The surface that the binder covered had two parts: a helix presenting small alanines beside a tryptophan and a phenylalanine, and an adjoining stretch of loop and strand rich in acidic side chains. It belonged to a BON domain-containing protein from Hyphomicrobiales, and the binder was an antibody Fv. All structures and binding outcomes described here were computed, and none was measured.

Target sequence: MAWWIPGSRDVINGIAVTPPEQDAPILVEEAVRLALEKDPLVDAAQVRVGVRRRVVRLTGWTKTEAIRAAAEADAWFVFSVDDVINEIEVGS

Starting Fv: VH: QVQLVESGGGVAQPGRSLRLSCAASGFDLDYYIMHWVRQAPGKGLEWVAGIFSPKNVIYYTDSVKGRFTISRDNSRSTLYLDINSLRAEDTAVYYCARRPSGTPGDRSYLWGLGTLVTVSS VL: DIQVTQSPSSLSAFVGDRVTITCRASQGSSYRLNWYQQKPGRAPKLLISSGSILQRGVPSRFTASGSGTHFTLTISSLQPEDFATYYCQQRFGFIPLAFGGGTKVDIK

Predicted structure:
Amino acid sequence: MAWWIPGSRDVINGIAVTPPEQDAPILVEEAVRLALEKDPLVDAAQVRVGVRRRVVRLTGWTKTEAIRAAAEADAWFVFSVDDVINEIEVGS
Amino acid sequence: QVQLVESGGGVAQPGRSLRLSCAASGFDLDYYIMHWVRQAPGKGLEWVAGIFSPKNVIYYTDSVKGRFTISRDNSRSTLYLDINSLRAEDTAVYYCARRPSGTPGDRSYLWGLGTLVTVSS
Amino acid sequence: DIQVTQSPSSLSAFVGDRVTITCRASQGSSYRLNWYQQKPGRAPKLLISSGSILQRGVPSRFTASGSGTHFTLTISSLQPEDFATYYCQQRFGFIPLAFGGGTKVDIK
């Protein structure tokens, strides 16, 4: 999950070569869902995950901004995620 | 209001150091991805450094590694860029920016107004 | 390492013209391209993220396409408020990488 650490030379120097339109199948959605389920801060049942062309859209509700941020961070750290659009609403 | 305000720019000689500050208001720095971007006078944009606070990850462009340090102090709501061993090519307007992560319908990058660093003898 | 070449460096056009700006970037399956607009004395504005995602409040006359190493930004009918400098930027996930050199779009 956190195998990919931004600022790593290996990540930045992973150099070429396949086109950016290469679609990940349902696997990106499943990986994000699993990441949320493993995060003790996040009630994964309250967060909806949508994926198109490796762009993750998060919707739903969390009690706090901290939990909303945790959910977004979990999505970003899935290896094949190219962008995250966080539309989760925060608390009452 | 949500805003970013940079300060700490000025004139410096080569080899000296400056600290740039980016005061954030209306949001918590610990929840966002923050960047420093610079623009030399009459030139294009160059990304410099970033911090992904929720995961405590820091990253730099190659030309500033070892000389620049990005940091934050959440108790002061401030992002910093420490610029050491200044060179003439570091002359630029420096912007801080927050990557979008707003409420539904608000996904704009937030940018400061910039602060000018001039390196001259 | 990562190099991004943007063309043309400047162009002049009439209101209503179709304008195309080209960006060539390093090939990579995890690399994405963002497009920014910058007016003089102002901070940049993100127009399009991840090669095709139009940001909120950005007119639909802006479109982007491309893959591999070749990417374009198109303004289908140039408006007076579109005269600005445009930048592409390659990125890797949330890590921004090189910007293109910019394209200044002027009134003809």

Binder residues are marked HC (heavy chain) or LC (light chain), and unmarked residues are the target's. Numbering is sequential along each chain.

At the start, HC Tyr31, HC Ile33, HC Phe52, HC Lys55 and HC Val57 lay along the helix, joined by LC Phe94 at Trp76 and Phe77. Arginines met the acidic stretch through salt bridges: LC Arg32 with Asp82, HC Arg99 and LC Arg91 with Asp83, and HC Arg107 with Glu87. Each mutant was made from, and compared with, the best design so far, called the incumbent.

## Mutant 1: LC S30T

LC S30T left computed binding about the same. The serine, in CDR-L1, had only grazed Asp82, and threonine made no lasting contact. The pose shifted and HC Ile33 came off Trp76. The starting design remained the incumbent.

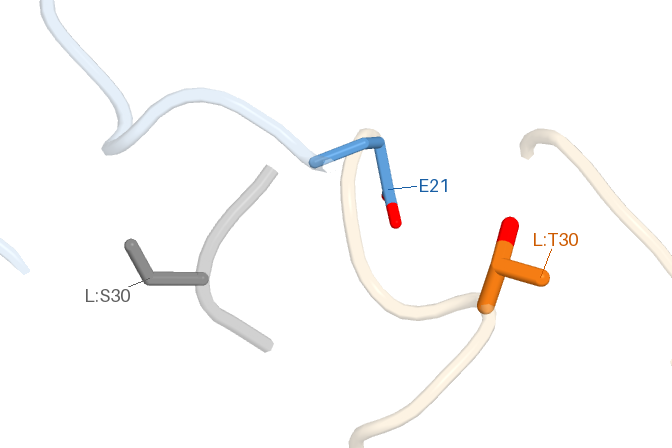
LC S30T with target Glu21; close-ups show the old side chain in gray, the new one in orange and target residues in blue. Each close-up shows one of several predicted models, with close polar atoms joined by dashes; the description keeps to bonds found in a majority of the models.

## Mutant 2: LC G93R

With LC G93R, predicted binding was stronger. Glycine in CDR-L3 had merely brushed Trp76, Val81 and Asp82. Arginine lay against Trp76 and Asp82 and hydrogen-bonded to the backbone of Trp76 and Val81, while LC Ser30 gained a hydrogen bond to Asp82. Arginine probably suited the site because its long stem can pack while its tip donates hydrogen bonds to carbonyls. This mutant became the incumbent.

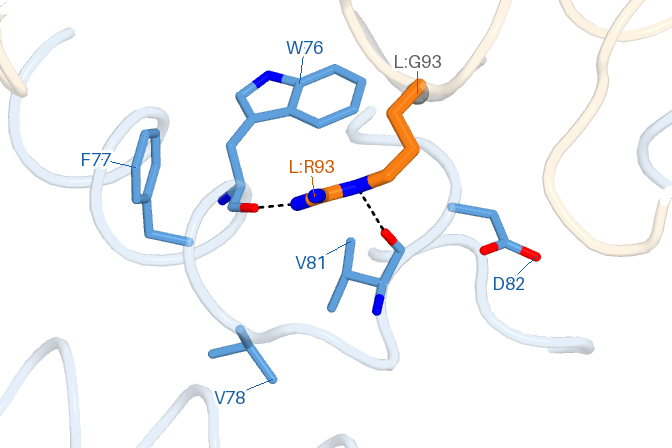
LC G93R with target Trp76, Phe77, Val78, Val81 and Asp82.

## Mutant 3: HC F52I

Computed binding went down with HC F52I. In CDR-H2, phenylalanine had spanned Ala73, Trp76 and Phe77, whereas isoleucine reached only Phe77. The Fv shifted, gaining some contacts but losing that of LC Phe94 with Phe77. Hydrophobicity alone apparently could not replace a broad, flat ring, and the substitution was dropped.

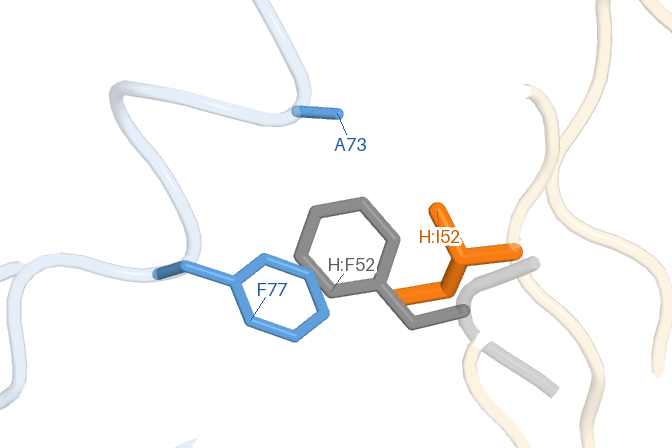
HC F52I with target Ala73 and Phe77.

## Mutant 4: HC F52V

HC F52V made predicted binding weaker, so the incumbent stood. Valine also held only Phe77, and in the altered pose HC Lys55 left Ala73 and HC Arg99 left Trp76. New packing by HC Tyr31 and HC Tyr32 did not seem to compensate for a side chain too short to span the helix face.

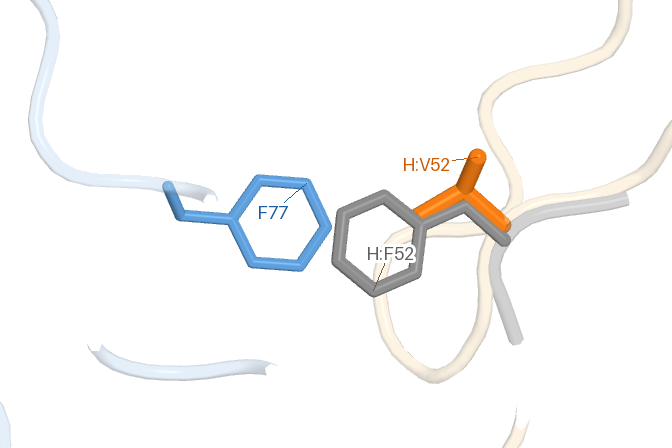
HC F52V with target Phe77.

## Mutant 5: LC I53V

Predicted binding was essentially unchanged by LC I53V, which was not kept. In the incumbent, this CDR-L2 isoleucine had rested on Ile85, and the shorter valine had no stable partner. That contact appeared to be dispensable.

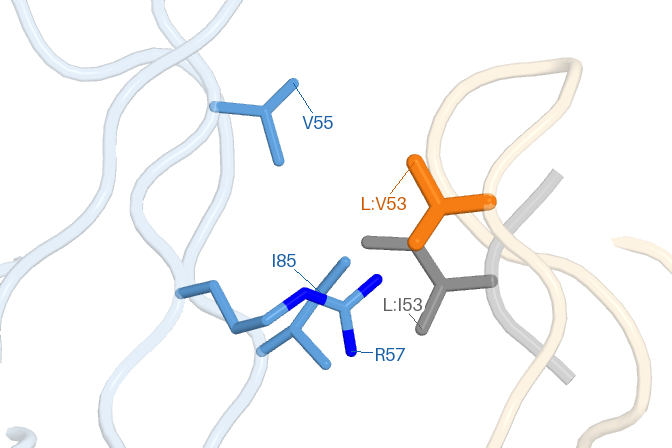
LC I53V with target Val55, Arg57 and Ile85.

## Mutant 6: LC G51S/F94Y

The pair LC G51S/F94Y left computed binding level. LC position 51 made no persistent contact before or after. At LC position 94, tyrosine kept Trp76 but lost Phe77, while LC Arg93 added a hydrogen bond to the Val78 backbone and packing on Phe79. Losses and gains may have cancelled, and neither substitution was carried forward.

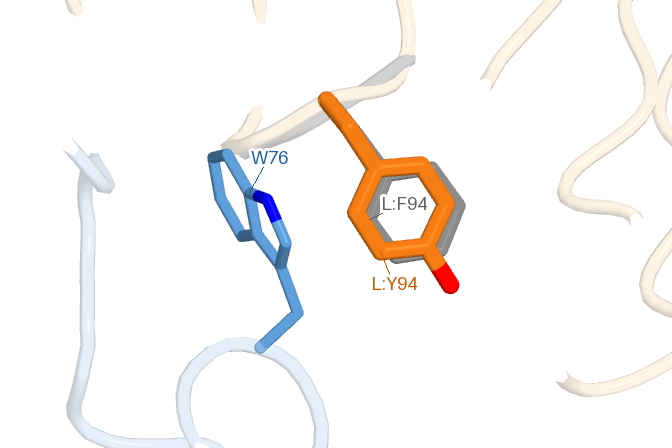
LC F94Y with target Trp76.

## Mutant 7: HC F52G

Predicted binding was weaker with HC F52G. Glycine gave up the packing on Ala73, Trp76 and Phe77, and nearby HC Lys55 lost Ala73 and Phe77 too. Together with isoleucine and valine, it suggested that this position needed the reach of the aromatic ring. The incumbent kept its phenylalanine.

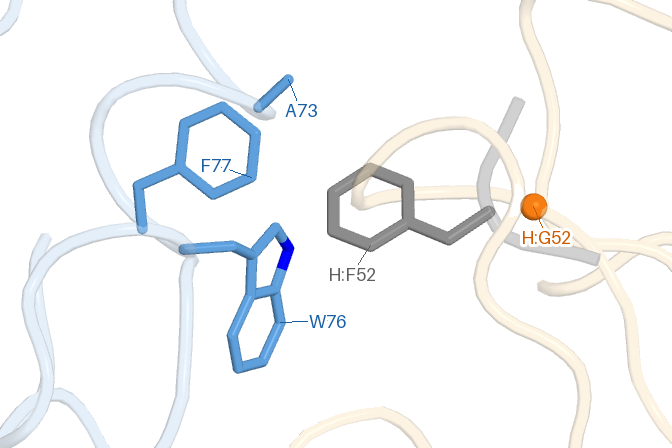
HC F52G with target Ala73, Trp76 and Phe77.

## Mutant 8: LC L54E

LC L54E made no appreciable difference to computed binding and was set aside. Neither leucine nor glutamate engaged the target from this CDR-L2 position, which probably explained why a new charge was tolerated.

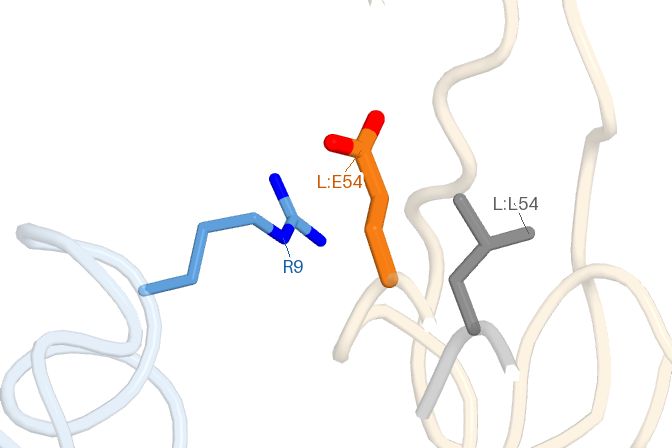
LC L54E with target Arg9.

## Mutant 9: LC S29G

After LC S29G, predicted binding stayed about where it was. The CDR-L1 serine's faint contact with Asp82 disappeared, and LC Ser30 and LC Arg93 also let go of Asp82 as the pose moved. The contacts did not explain why these losses cost so little. The incumbent was retained.

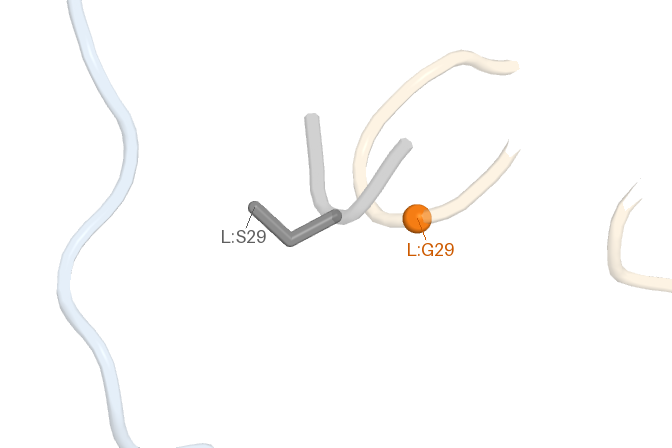
LC S29G, with no target residue close enough to be drawn.

## Mutant 10: HC P54L

Computed binding went up with HC P54L, which gave a new incumbent. Proline in CDR-H2 had touched Ala73 alone, and leucine covered both Ala69 and Ala73, a helical turn apart. Alanines leave room for a larger nonpolar partner, and leucine plausibly filled it. A new hydrogen bond from HC Ser101 to Glu72 in the shifted pose may also have helped.

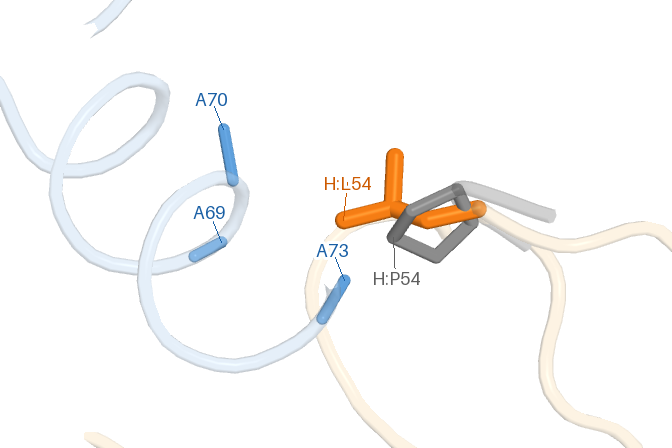
HC P54L with target Ala69, Ala70 and Ala73.

## Mutant 11: LC R32V/S50D

LC R32V/S50D made predicted binding far weaker and was discarded. LC Arg32 had packed against Asp82, formed a salt bridge with it and hydrogen-bonded to the Arg53 backbone, and valine did none of this. LC Ser50 had hydrogen-bonded to Asp83, where aspartate now set one negative charge beside another. Across the interface, HC Phe52 lost Trp76 and HC Leu54 lost Ala69. Lost attraction and added repulsion were both likely causes, but their shares could not be separated.

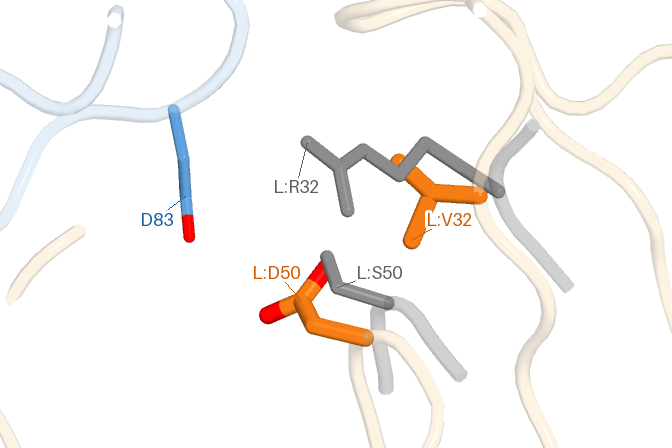
LC R32V/S50D with target Asp83.

## Mutant 12: LC R32D

Computed binding went down sharply with LC R32D alone. The arginine's contacts with Asp82 and Arg53 vanished, and the new carboxylate sat near Asp83. The pose shifted, taking HC Tyr31 off Glu65 and Ala66. Reversing a charge opposite the aspartates thus appeared to unsettle even the heavy chain's hold on the helix. The incumbent stayed.

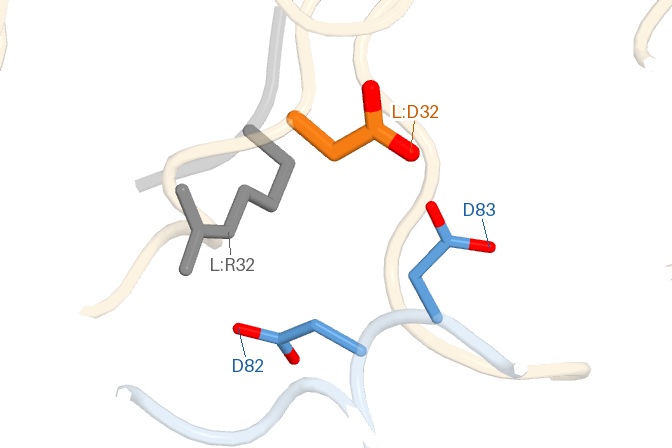
LC R32D with target Asp82 and Asp83.

## Mutant 13: HC L54Q/LC R91G

For HC L54Q/LC R91G, predicted binding was weaker, and neither substitution was kept. Leucine's packing on Ala69 and Ala73 gave way to glancing contacts of glutamine with Asp39, Ala73 and Asp74. Glycine in CDR-L3 removed the arginine's salt bridge and packing with Asp83 and its hydrogen bond to the Asp82 backbone. Either the poorer nonpolar fit or the missing charge, or both, could have been responsible.

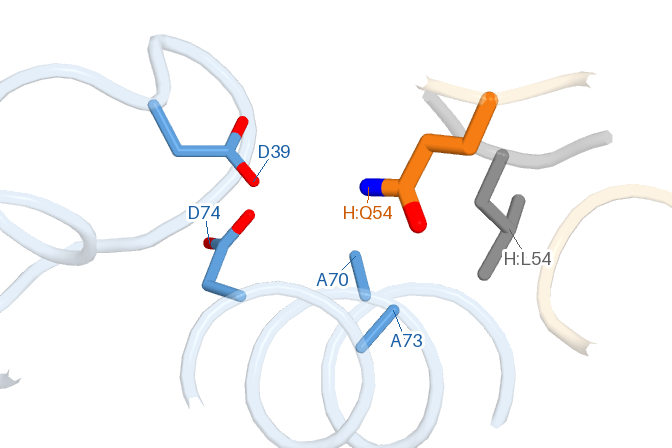
HC L54Q with target Asp39, Ala70, Ala73 and Asp74.

## Mutant 14: LC S49G

Computed binding held steady with LC S49G, and the incumbent remained. This framework serine had only skimmed Asp83, so glycine presumably had little to lose. The pose was preserved, although CDR-H3 lost backbone hydrogen bonds with Arg68.

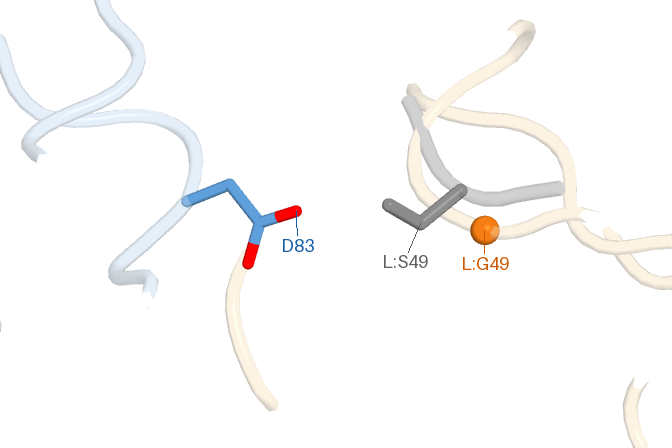
LC S49G with target Asp83.

## Mutant 15: HC T103Y/LC R32K

HC T103Y/LC R32K gave stronger predicted binding and became the incumbent. Threonine in CDR-H3 had hardly reached Arg68, whereas tyrosine packed against Glu65, Arg68 and Val90 and hydrogen-bonded to Glu65. Lysine at LC position 32 still lay against Asp82, without arginine's salt bridge or its hydrogen bond to the Arg53 backbone, but also without its close approach to the positive Arg54. In the shifted pose, LC Ile95 gained Ile12. The tyrosine's ring and hydroxyl offered a plausible explanation, but neither substitution was tried alone, so the credit belonged to the pair.

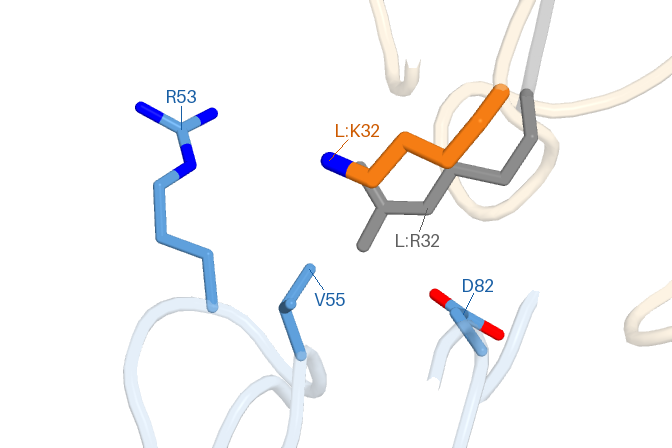
LC R32K with target Arg53, Val55 and Asp82.

## The resulting design

The best design was mutant 15, which carried HC P54L/T103Y and LC R32K/G93R. Its predicted binding was far stronger than that of the starting Fv, and its interface was modelled with confidence.

Final Fv: VH: QVQLVESGGGVAQPGRSLRLSCAASGFDLDYYIMHWVRQAPGKGLEWVAGIFSLKNVIYYTDSVKGRFTISRDNSRSTLYLDINSLRAEDTAVYYCARRPSGYPGDRSYLWGLGTLVTVSS VL: DIQVTQSPSSLSAFVGDRVTITCRASQGSSYKLNWYQQKPGRAPKLLISSGSILQRGVPSRFTASGSGTHFTLTISSLQPEDFATYYCQQRFRFIPLAFGGGTKVDIK

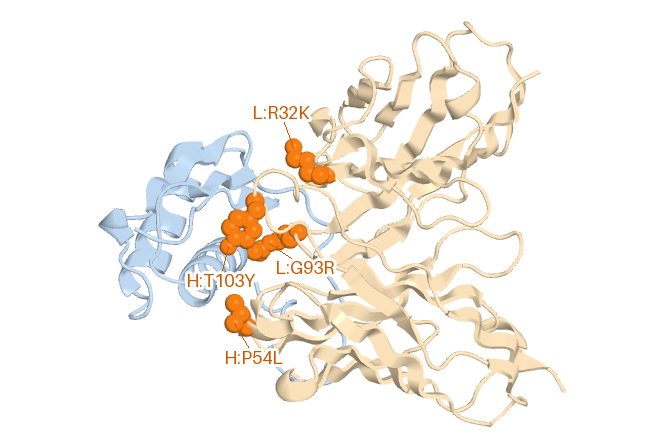
The whole final complex, with the target in pale blue, the binder in pale orange and the side chains that differ from the start as orange spheres.

On the helix, the predictions favored large nonpolar side chains: phenylalanine at HC position 52 across Ala73, Trp76 and Phe77, and leucine at HC position 54 over Ala69 and Ala73. Where the helix ended, they favored arginine at LC position 93, long enough to pack on Trp76 and bond to the target backbone. Its hydrophobic CDR-L3 neighbors also met Trp3, Trp4, Ile12 and Ile15 in the final model. Tyrosine at HC position 103, against Glu65, Arg68 and Val90, was favored in combination with LC Lys32.

Opposite Asp82 and Asp83, the favored designs kept positive charges and hydrogen-bond donors: arginine or lysine at LC position 32, along with LC Arg91, HC Arg99 and LC Ser50, although those last three were never tested individually. Substitutions at the fringe, at LC positions 29, 30, 49, 53 and 54, made little difference. The predictions argued against shrinking HC Phe52 and, most strongly, against placing acidic side chains opposite Asp82 and Asp83.